Designing a minibinder against a HicA family toxin

A phenylalanine on one of the target's helices is the most distinctive residue of this site, set between a glutamate and an isoleucine, with arginines on the surrounding strands, loops and helices. The target is a type II toxin-antitoxin system HicA family toxin from Bacteroidota, possibly just one domain of it, and the minibinder has 89 residues.

Target sequence: MVRHISNIPLTTFRKFLESKGLKIIRTRGGHEIWSRKDLHRPVVMQSHISPVPEFIVNQILKTIGSNREELGRFMNS

Starting binder: GPEEEEDEDEWTEADEAEYMADQAAMFRSLAPSEVRFLRRNGPNGEYGDSEEDRNARNAAQMLRYFRDRNPRLFRILMRLYAEAVAAAQ

Predicted structure:
Amino acid sequence: MVRHISNIPLTTFRKFLESKGLKIIRTRGGHEIWSRKDLHRPVVMQSHISPVPEFIVNQILKTIGSNREELGRFMNS
Amino acid sequence: GPEEEEDEDEWTEADEAEYMADQAAMFRSLAPSEVRFLRRNGPNGEYGDSEEDRNARNAAQMLRYFRDRNPRLFRILMRLYAEAVAAAQ
């Protein structure tokens, strides 16, 4: 059973980002910086915060041009 | 630089500045109606799931999250919030 957006494990969210073409470009001091060449700004996540806070998920979805429906489908696949 | 070998793996002041600027920009992107909604409901209020409600909720969550975890960023966000409220009057 997969829940939409809330309580998303960090490992699952990393896989989602990879599925959307993002790659880690830098890891520093407990932070991961992810990017994709079309992005206006990099995505920053805390390396050890799980589940990923809802506002961070929503910020990242907006930044990468994705949405809650795509994330939900990914989590159910 | 420092002889602890931390510069290569550490979160530098430049990294922190870039992160804070990015968070500040996201907060600044709130529409006036979203700012008013955030003011009305507060950081601890209840928010719905419409896009407008979600944007205000995200801002409320940012304020709560950083208050205890990044006081420097929290101070910046609170200043931006006060400015946004004044502008939305």

Every structure and outcome here is computed rather than measured, with effects judged at the predicted interface. Each candidate makes replacements in the template, meaning the best binder so far, and is compared with it.

What is the net effect on binding when the template is altered to give E8H+E10D+Q23M?

Prediction: a large net loss, with no reliable bound pose. In the template, loop residues E8 and E10 only graze the target's R28, while Q23, on the binder's second helix, hydrogen-bonds to the target's Q59. Methionine lacks the amide for that bond, a plausible cost, although the loop replacements may contribute.

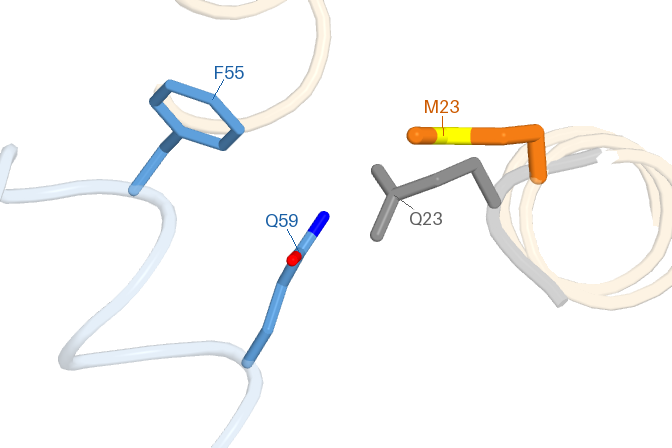
Q23M overlaid on the template's pose near target F55 and Q59, with the old side chain gray, the new one orange and target residues blue. Throughout, dashed lines are the polar contacts of just the one model drawn; a bond that most other predictions lack is treated as absent in the text.

Would you expect Y19A+A25R to help this binder engage the target?

Prediction: no, it should hinder engagement severely, and the complex cannot be modelled with confidence. Both positions lie on the second helix. Alanine gives up the ring that Y19 rests against the target's V44. A25 sits at the edge of the target's R41, so an arginine there could bring like charges together.

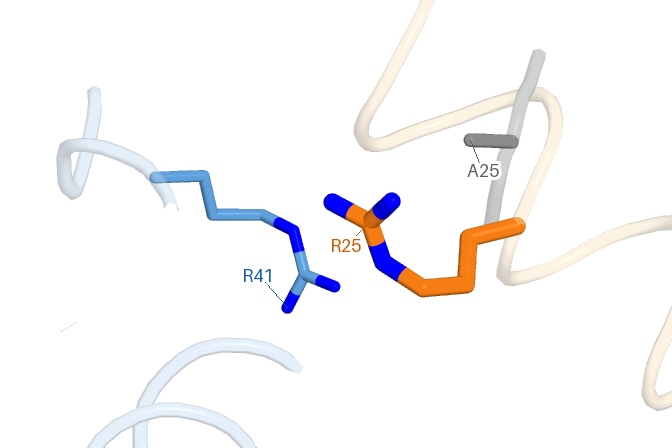
A25R beside target R41.

What is the call on E18Q+R57F: keep, cut, or indifferent?

Prediction: cut; binding worsens. The binder's E18 loses only a faint touch on the target's P42. On the third helix, R57 trades a salt bridge with the target's E54 for a phenylalanine that merely brushes the target's N58. The binder's Q61 also loses its hydrogen bond to that glutamate, and its R54 loses contact with the target's R68. Leaving the acid without these partners probably hurts.

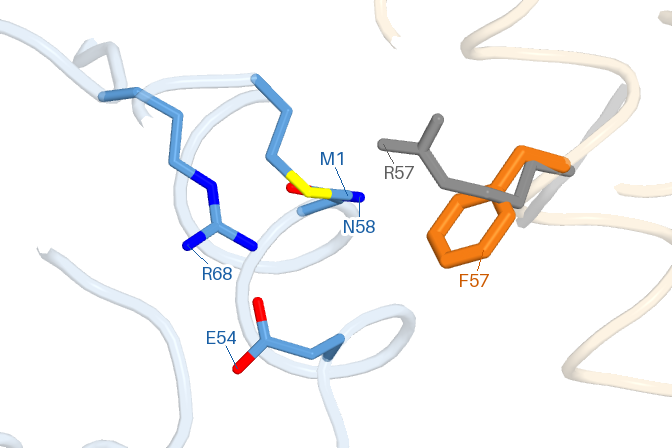
R57F among target E54, N58 and R68.

What is the verdict on E8D+D49E: tighter, looser, or the same binding?

Prediction: about the same, so the template stays. Both loop replacements preserve the negative charge. D8 skims the target's R28 much as E8 does. The longer E49 hydrogen-bonds to and lies against the target's H4, whereas D49 only grazes its R68, yet the new contact brings no clear benefit.

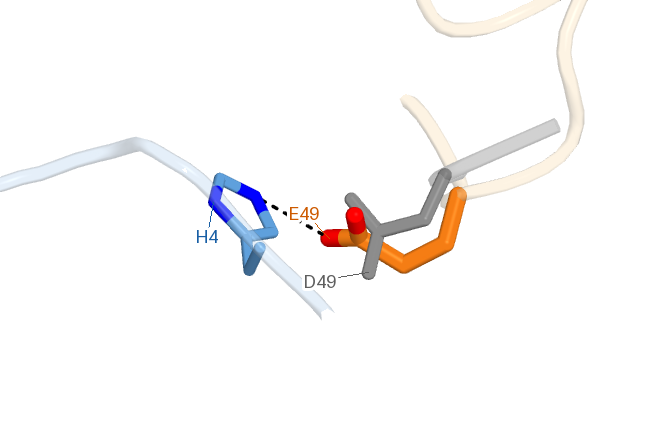
D49E near target H4, with the template overlaid on the candidate's pose.

Does R57Y+Q61D retain less affinity for the target than the template?

Prediction: yes, far less. Tyrosine cannot reproduce the salt bridge from the binder's R57 to the target's E54. D61 still hydrogen-bonds to the backbone of the target's F55 and leans on that residue, but loses Q61's bond to the glutamate. Removing a positive charge and adding a negative one beside an acid is a likely explanation.

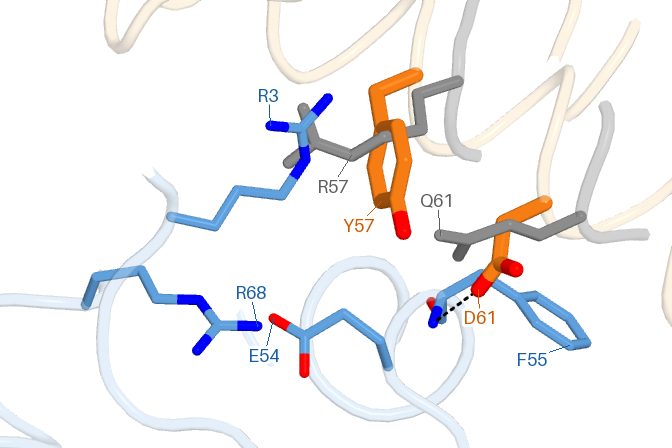
R57Y and Q61D near target E54, F55 and R68.

How would you describe the impact of D15E+Q61K+Y65M on binding?

Prediction: strongly negative, most likely, and no dependable pose emerges. The binder's D15 is only marginally in touch with the target's R28. Q61, however, bonds to the target's E54 and F55 backbone, and Y65 covers the target's P53 and F55. Lysine could suit the acid but cannot accept a hydrogen bond as an amide can, and methionine lacks tyrosine's flat face. Either change could matter.

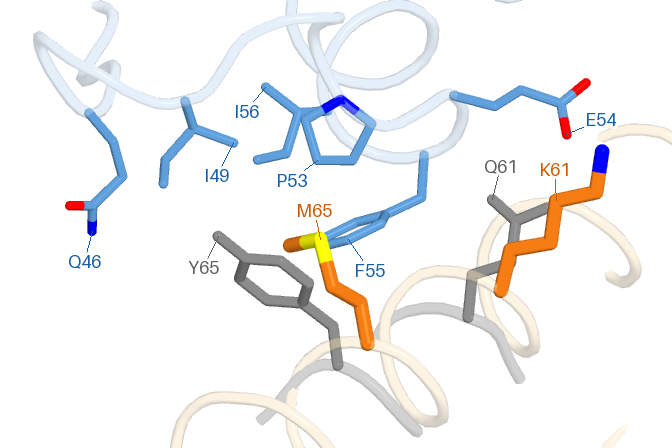
Q61K and Y65M overlaid on the template's pose near target P53, E54 and F55.

What net effect on binding follows from D7Q+E8P?

Prediction: essentially none, and neither replacement is kept. Both loop acids sit at the fringe of the target's R28. Q7 makes no lasting contact, while P8 stays loosely beside the target's T27 and R28. These charges seem dispensable.

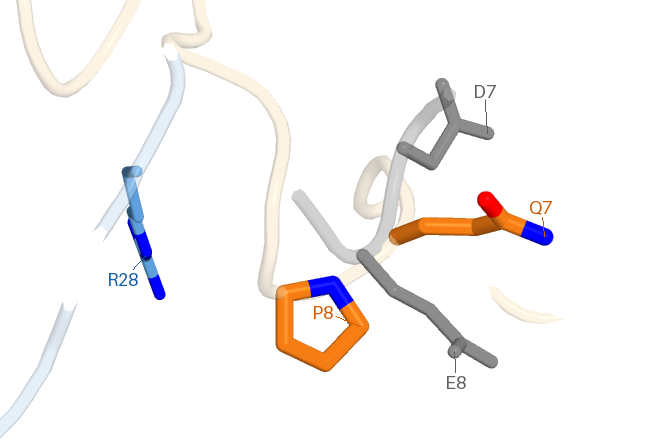
D7Q and E8P near target R28, with the template overlaid on the candidate's pose.

Should E3S+R54F help the binder engage the target?

Prediction: yes, it should help, and this candidate becomes the template. Position 3, on the first helix, has no consistent target contact either way. On the third helix, R54 presses against the target's R68, positive against positive. F54 instead nestles against the target's E54, N58 and R68, and the binder's E51 gains a salt bridge to that arginine. Exchanging repulsion for packing is the likely reason, though R54F is not tested alone.

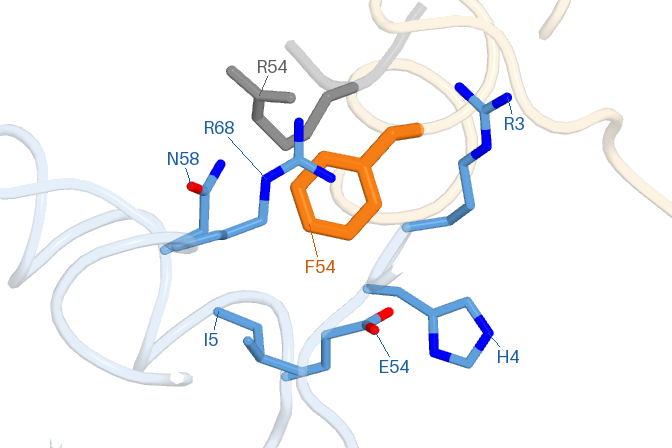
R54F among target I5, E54, N58 and R68.

Keep, cut, or indifferent: what is the call on T12S+A21E+M26Y?

Prediction: cut; binding weakens. Binder positions 12 and 21 have no persistent target contact before or after. On the second helix, Y26 preserves M26's packing against the target's Q59 and adds a hydrogen bond to the target's N58. The contacts do not explain the loss.

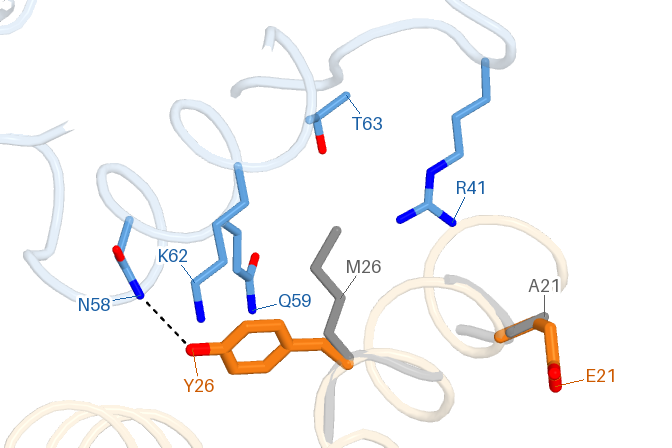
A21E and M26Y near target R41, N58 and Q59.

Is binding tighter, looser, or the same with Q23H+M26Y?

Prediction: much looser. The binder's H23 keeps Q23's hydrogen bond to the target's Q59 and also packs against it. Y26 lies against the target's Q59 and K62 and bonds to its N58. Rings a helical turn apart might crowd each other, but the contacts themselves show no defect.

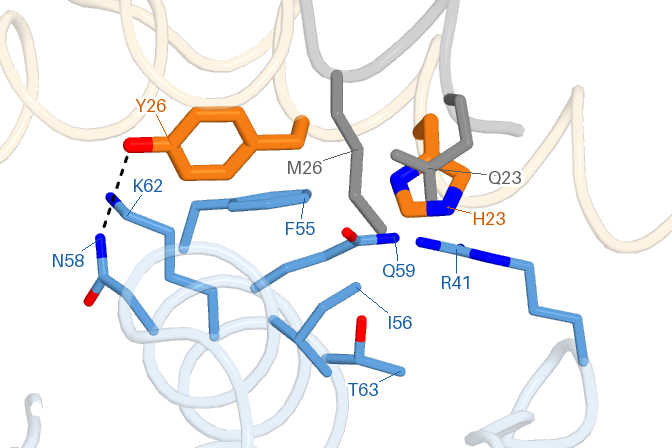
Q23H and M26Y near target N58, Q59 and K62.

Does Q23H+F37W hold less affinity than the template?

Prediction: yes, it retains less. Here H23 only brushes the target's F55 and Q59, losing glutamine's hydrogen bond. The binder's D9 also loses its backbone bond to the target's G29. Position 37, on the second helix, has no regular target contact with either ring, so any effect of tryptophan is presumably indirect.

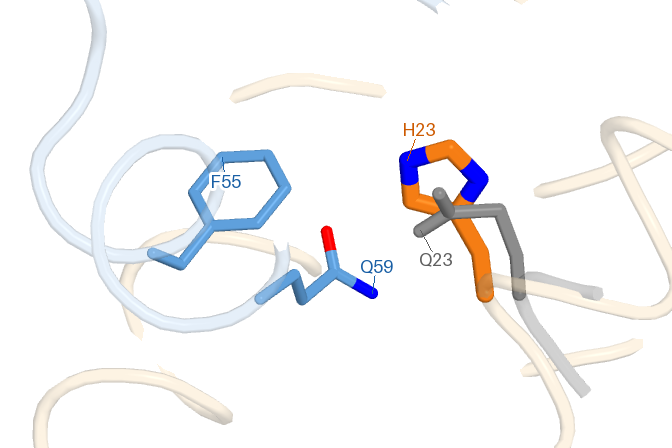
Q23H beside target F55 and Q59.

What impact would Q23H+M26Y+D49G have on binding?

Prediction: negative, most likely. H23 bonds to the target's Q59 and Y26 packs against it, matching the roles of Q23 and M26. Loop position 49 makes no stable contact as either residue. The loss is milder than with Q23H+M26Y alone, for reasons the contacts leave unclear. Still, every candidate with H23 falls short of the template.

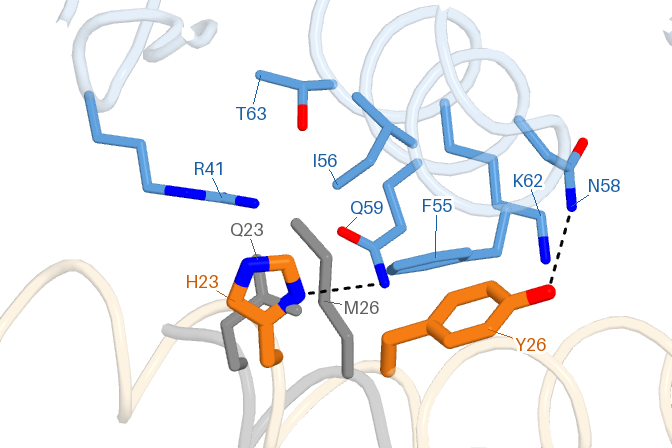
Q23H and M26Y near target F55, N58 and Q59.

What is the net effect on binding of D49N+R57A?

Prediction: a large net loss. Position 49 again stays out of steady contact. In this template, R57 both pairs with the target's E54 and hydrogen-bonds to its H4, and alanine reaches neither. The binder's E51 and F54 also lose their hold on the target's R68, suggesting that R57 steadies this whole stretch of the third helix.

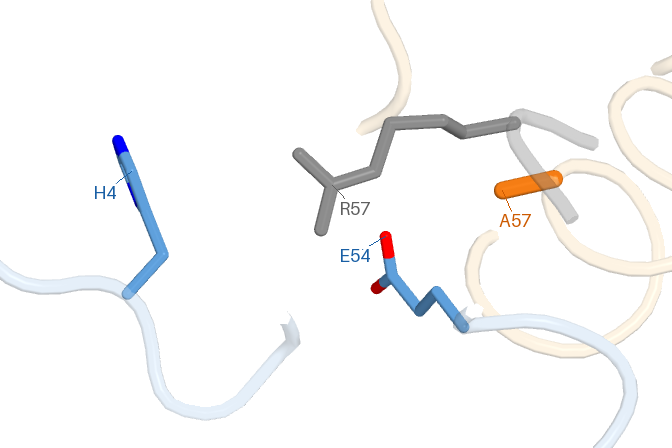
R57A near target H4 and E54.

Would you expect M26Y+F54L+Q61Y to improve engagement?

Prediction: no, it should hinder it greatly, leaving no trustworthy pose. The binder's M26 rests on the target's Q59, and tyrosine can keep that contact in other candidates. Leucine offers less surface than F54 spreads across the target's E54, N58 and R68. A bulky Y61 may be unable to copy glutamine's bonds to the target's E54 and F55 backbone. The cause cannot be singled out.

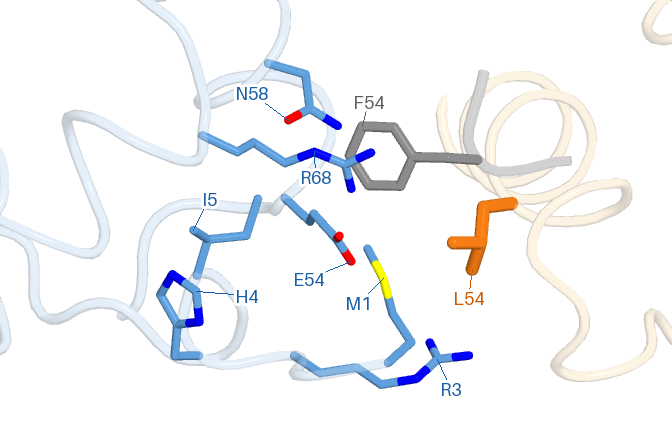
F54L among target I5, E54, N58 and R68.

What is the call on Y19A+M26Y+E34Y: keep, cut, or indifferent?

Prediction: keep; binding improves, and all three replacements enter the template. Y26 packs against the target's F55 as well as Q59, and hydrogen-bonds to its N58. A19 gives up contact with the target's V44, Q61 stops packing on the target's F55, and position 34 on the second helix has no steady contact either way.

The tyrosine's reach to the target's F55 may help, but M26Y also appears in poorer candidates, so its value seems to depend on its company. Y19A is tolerated here, which shifts suspicion for the Y19A+A25R result toward the arginine.

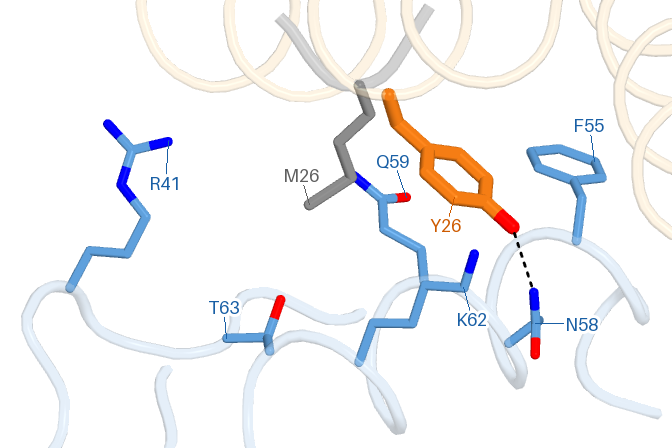
M26Y among target F55, N58 and Q59.

What is the verdict on Y26D+F54R+Y65F: tighter, looser, or the same?

Prediction: much looser, and the pose shifts. D26 only grazes the target's Q59, abandoning tyrosine's packing and hydrogen bond. R54 finds no steady partner where the binder's F54 covers the target's I5, E54, N58 and R68. Salt bridges from the binder's D22, E51 and R57 to the target's R41, R68 and E54, respectively, disappear. F65 still covers the target's P53 and F55, so the other replacements are likelier causes.

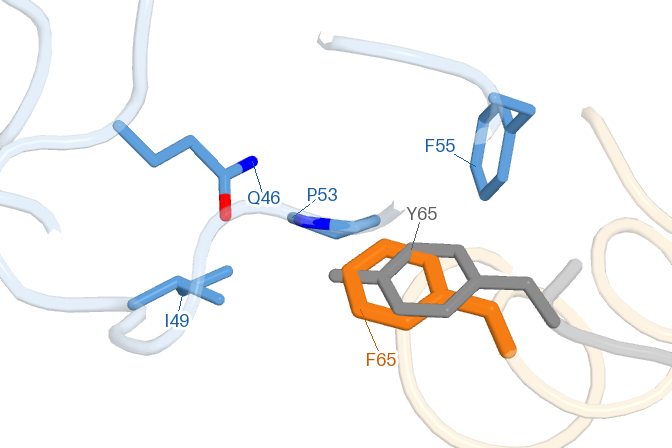
Y65F beside target P53 and F55.

Does E18P+Y26S+F54D retain less affinity than the template?

Prediction: yes, it retains less. Position 18 lacks steady contact either way, though proline may strain the second helix. S26 bonds to the target's Q59 but loses the ring's packing. D54 forms a salt bridge with the target's R68, while the binder's E51 loses its own. The binder's Y65 gains a bond to the target's Q46, its N58 loses one to the target's E54, and its R57 nears the like-charged R68. New polar contacts apparently fail to repay the lost aromatic surface.

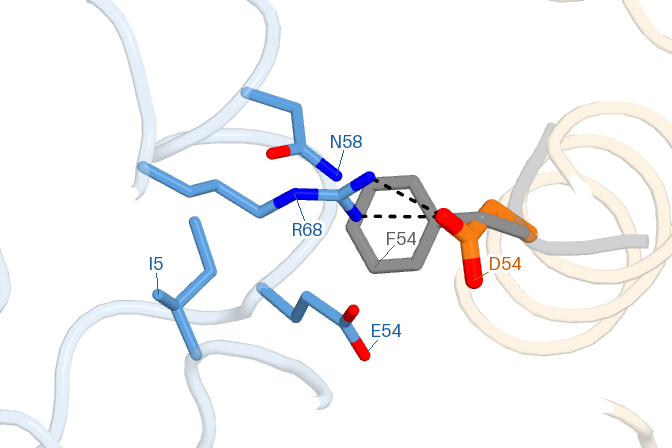
F54D among target I5, E54, N58 and R68.

How would you describe the impact of F54M+R57P+M62I?

Prediction: very negative, most likely, with no credible pose. All three lie on the third helix. Methionine removes the binder's ring beside the target's I5 and R68. Proline removes R57's salt bridge to the target's E54 and probably distorts the helix. Branched isoleucine may fit the target's F55 less well than flexible M62 does.

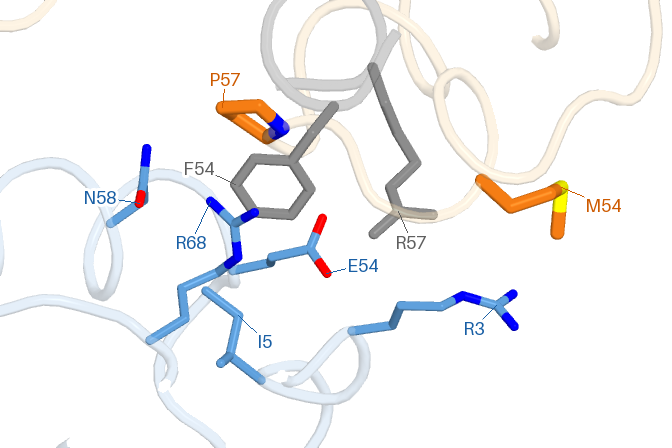
F54M and R57P overlaid on the template's pose near target I5, E54 and R68.

What is the net effect on binding when the template becomes D9S+M62F?

Prediction: a large net loss. Loop residue D9 lies against the target's R28 and shares a backbone hydrogen bond with its G29, while S9 only skims them. F62 still contacts the target's F55, and Q61 regains packing there, but Y26 loses it. The binder's Q23 and N58 also lose their bonds to the target's Q59 and E54, respectively. A loosened loop and crowding by the larger ring are both plausible.

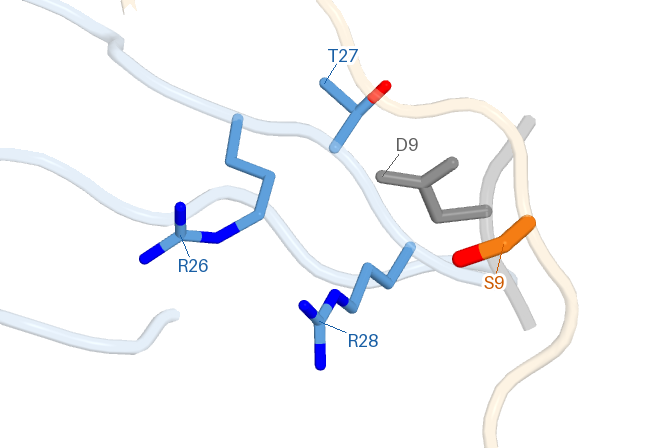
D9S beside target R26, T27 and R28.

The best design overall carries E3S+Y19A+M26Y+E34Y+R54F. It is predicted to bind far better than the starting binder, with a confidently modelled interface.

Final binder: GPSEEEDEDEWTEADEAEAMADQAAYFRSLAPSYVRFLRRNGPNGEYGDSEEDFNARNAAQMLRYFRDRNPRLFRILMRLYAEAVAAAQ

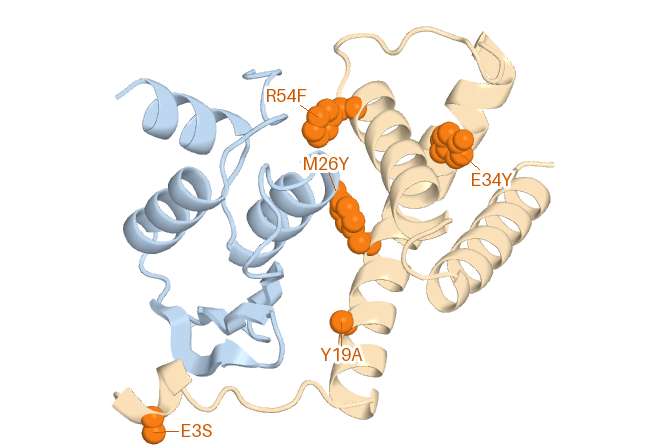
The final complex, with the target pale blue, the binder pale orange and side chains that differ from the start as orange spheres.

The predictions favor surrounding the target's F55 with nonpolar surface, supplied by the binder's Y26, M62, Y65 and F66. The target's neighboring E54 wants a positive partner and hydrogen-bond donors: arginine at binder position 57 and amides at 58 and 61. Every candidate replacing R57 or Q61 fares worse, though always with other replacements present. Binder position 54 does best with an aromatic ring across the target's I5, E54, N58 and R68, leaving E51 to pair with that arginine.

Farther out, the models favor glutamine at binder position 23 for the target's Q59, acids at 15 and 22 for its R28 and R41, D9 along its R28 and G29, and W11 against its H31 and V44. Loop positions 7, 8 and 49 appear more forgiving. The predictions argue against placing positive charges beside the target's R41 or R68, an acid at binder position 61 beside the target's E54, proline within the contacting helices, or small polar side chains in place of the binder's rings at 26 and 54.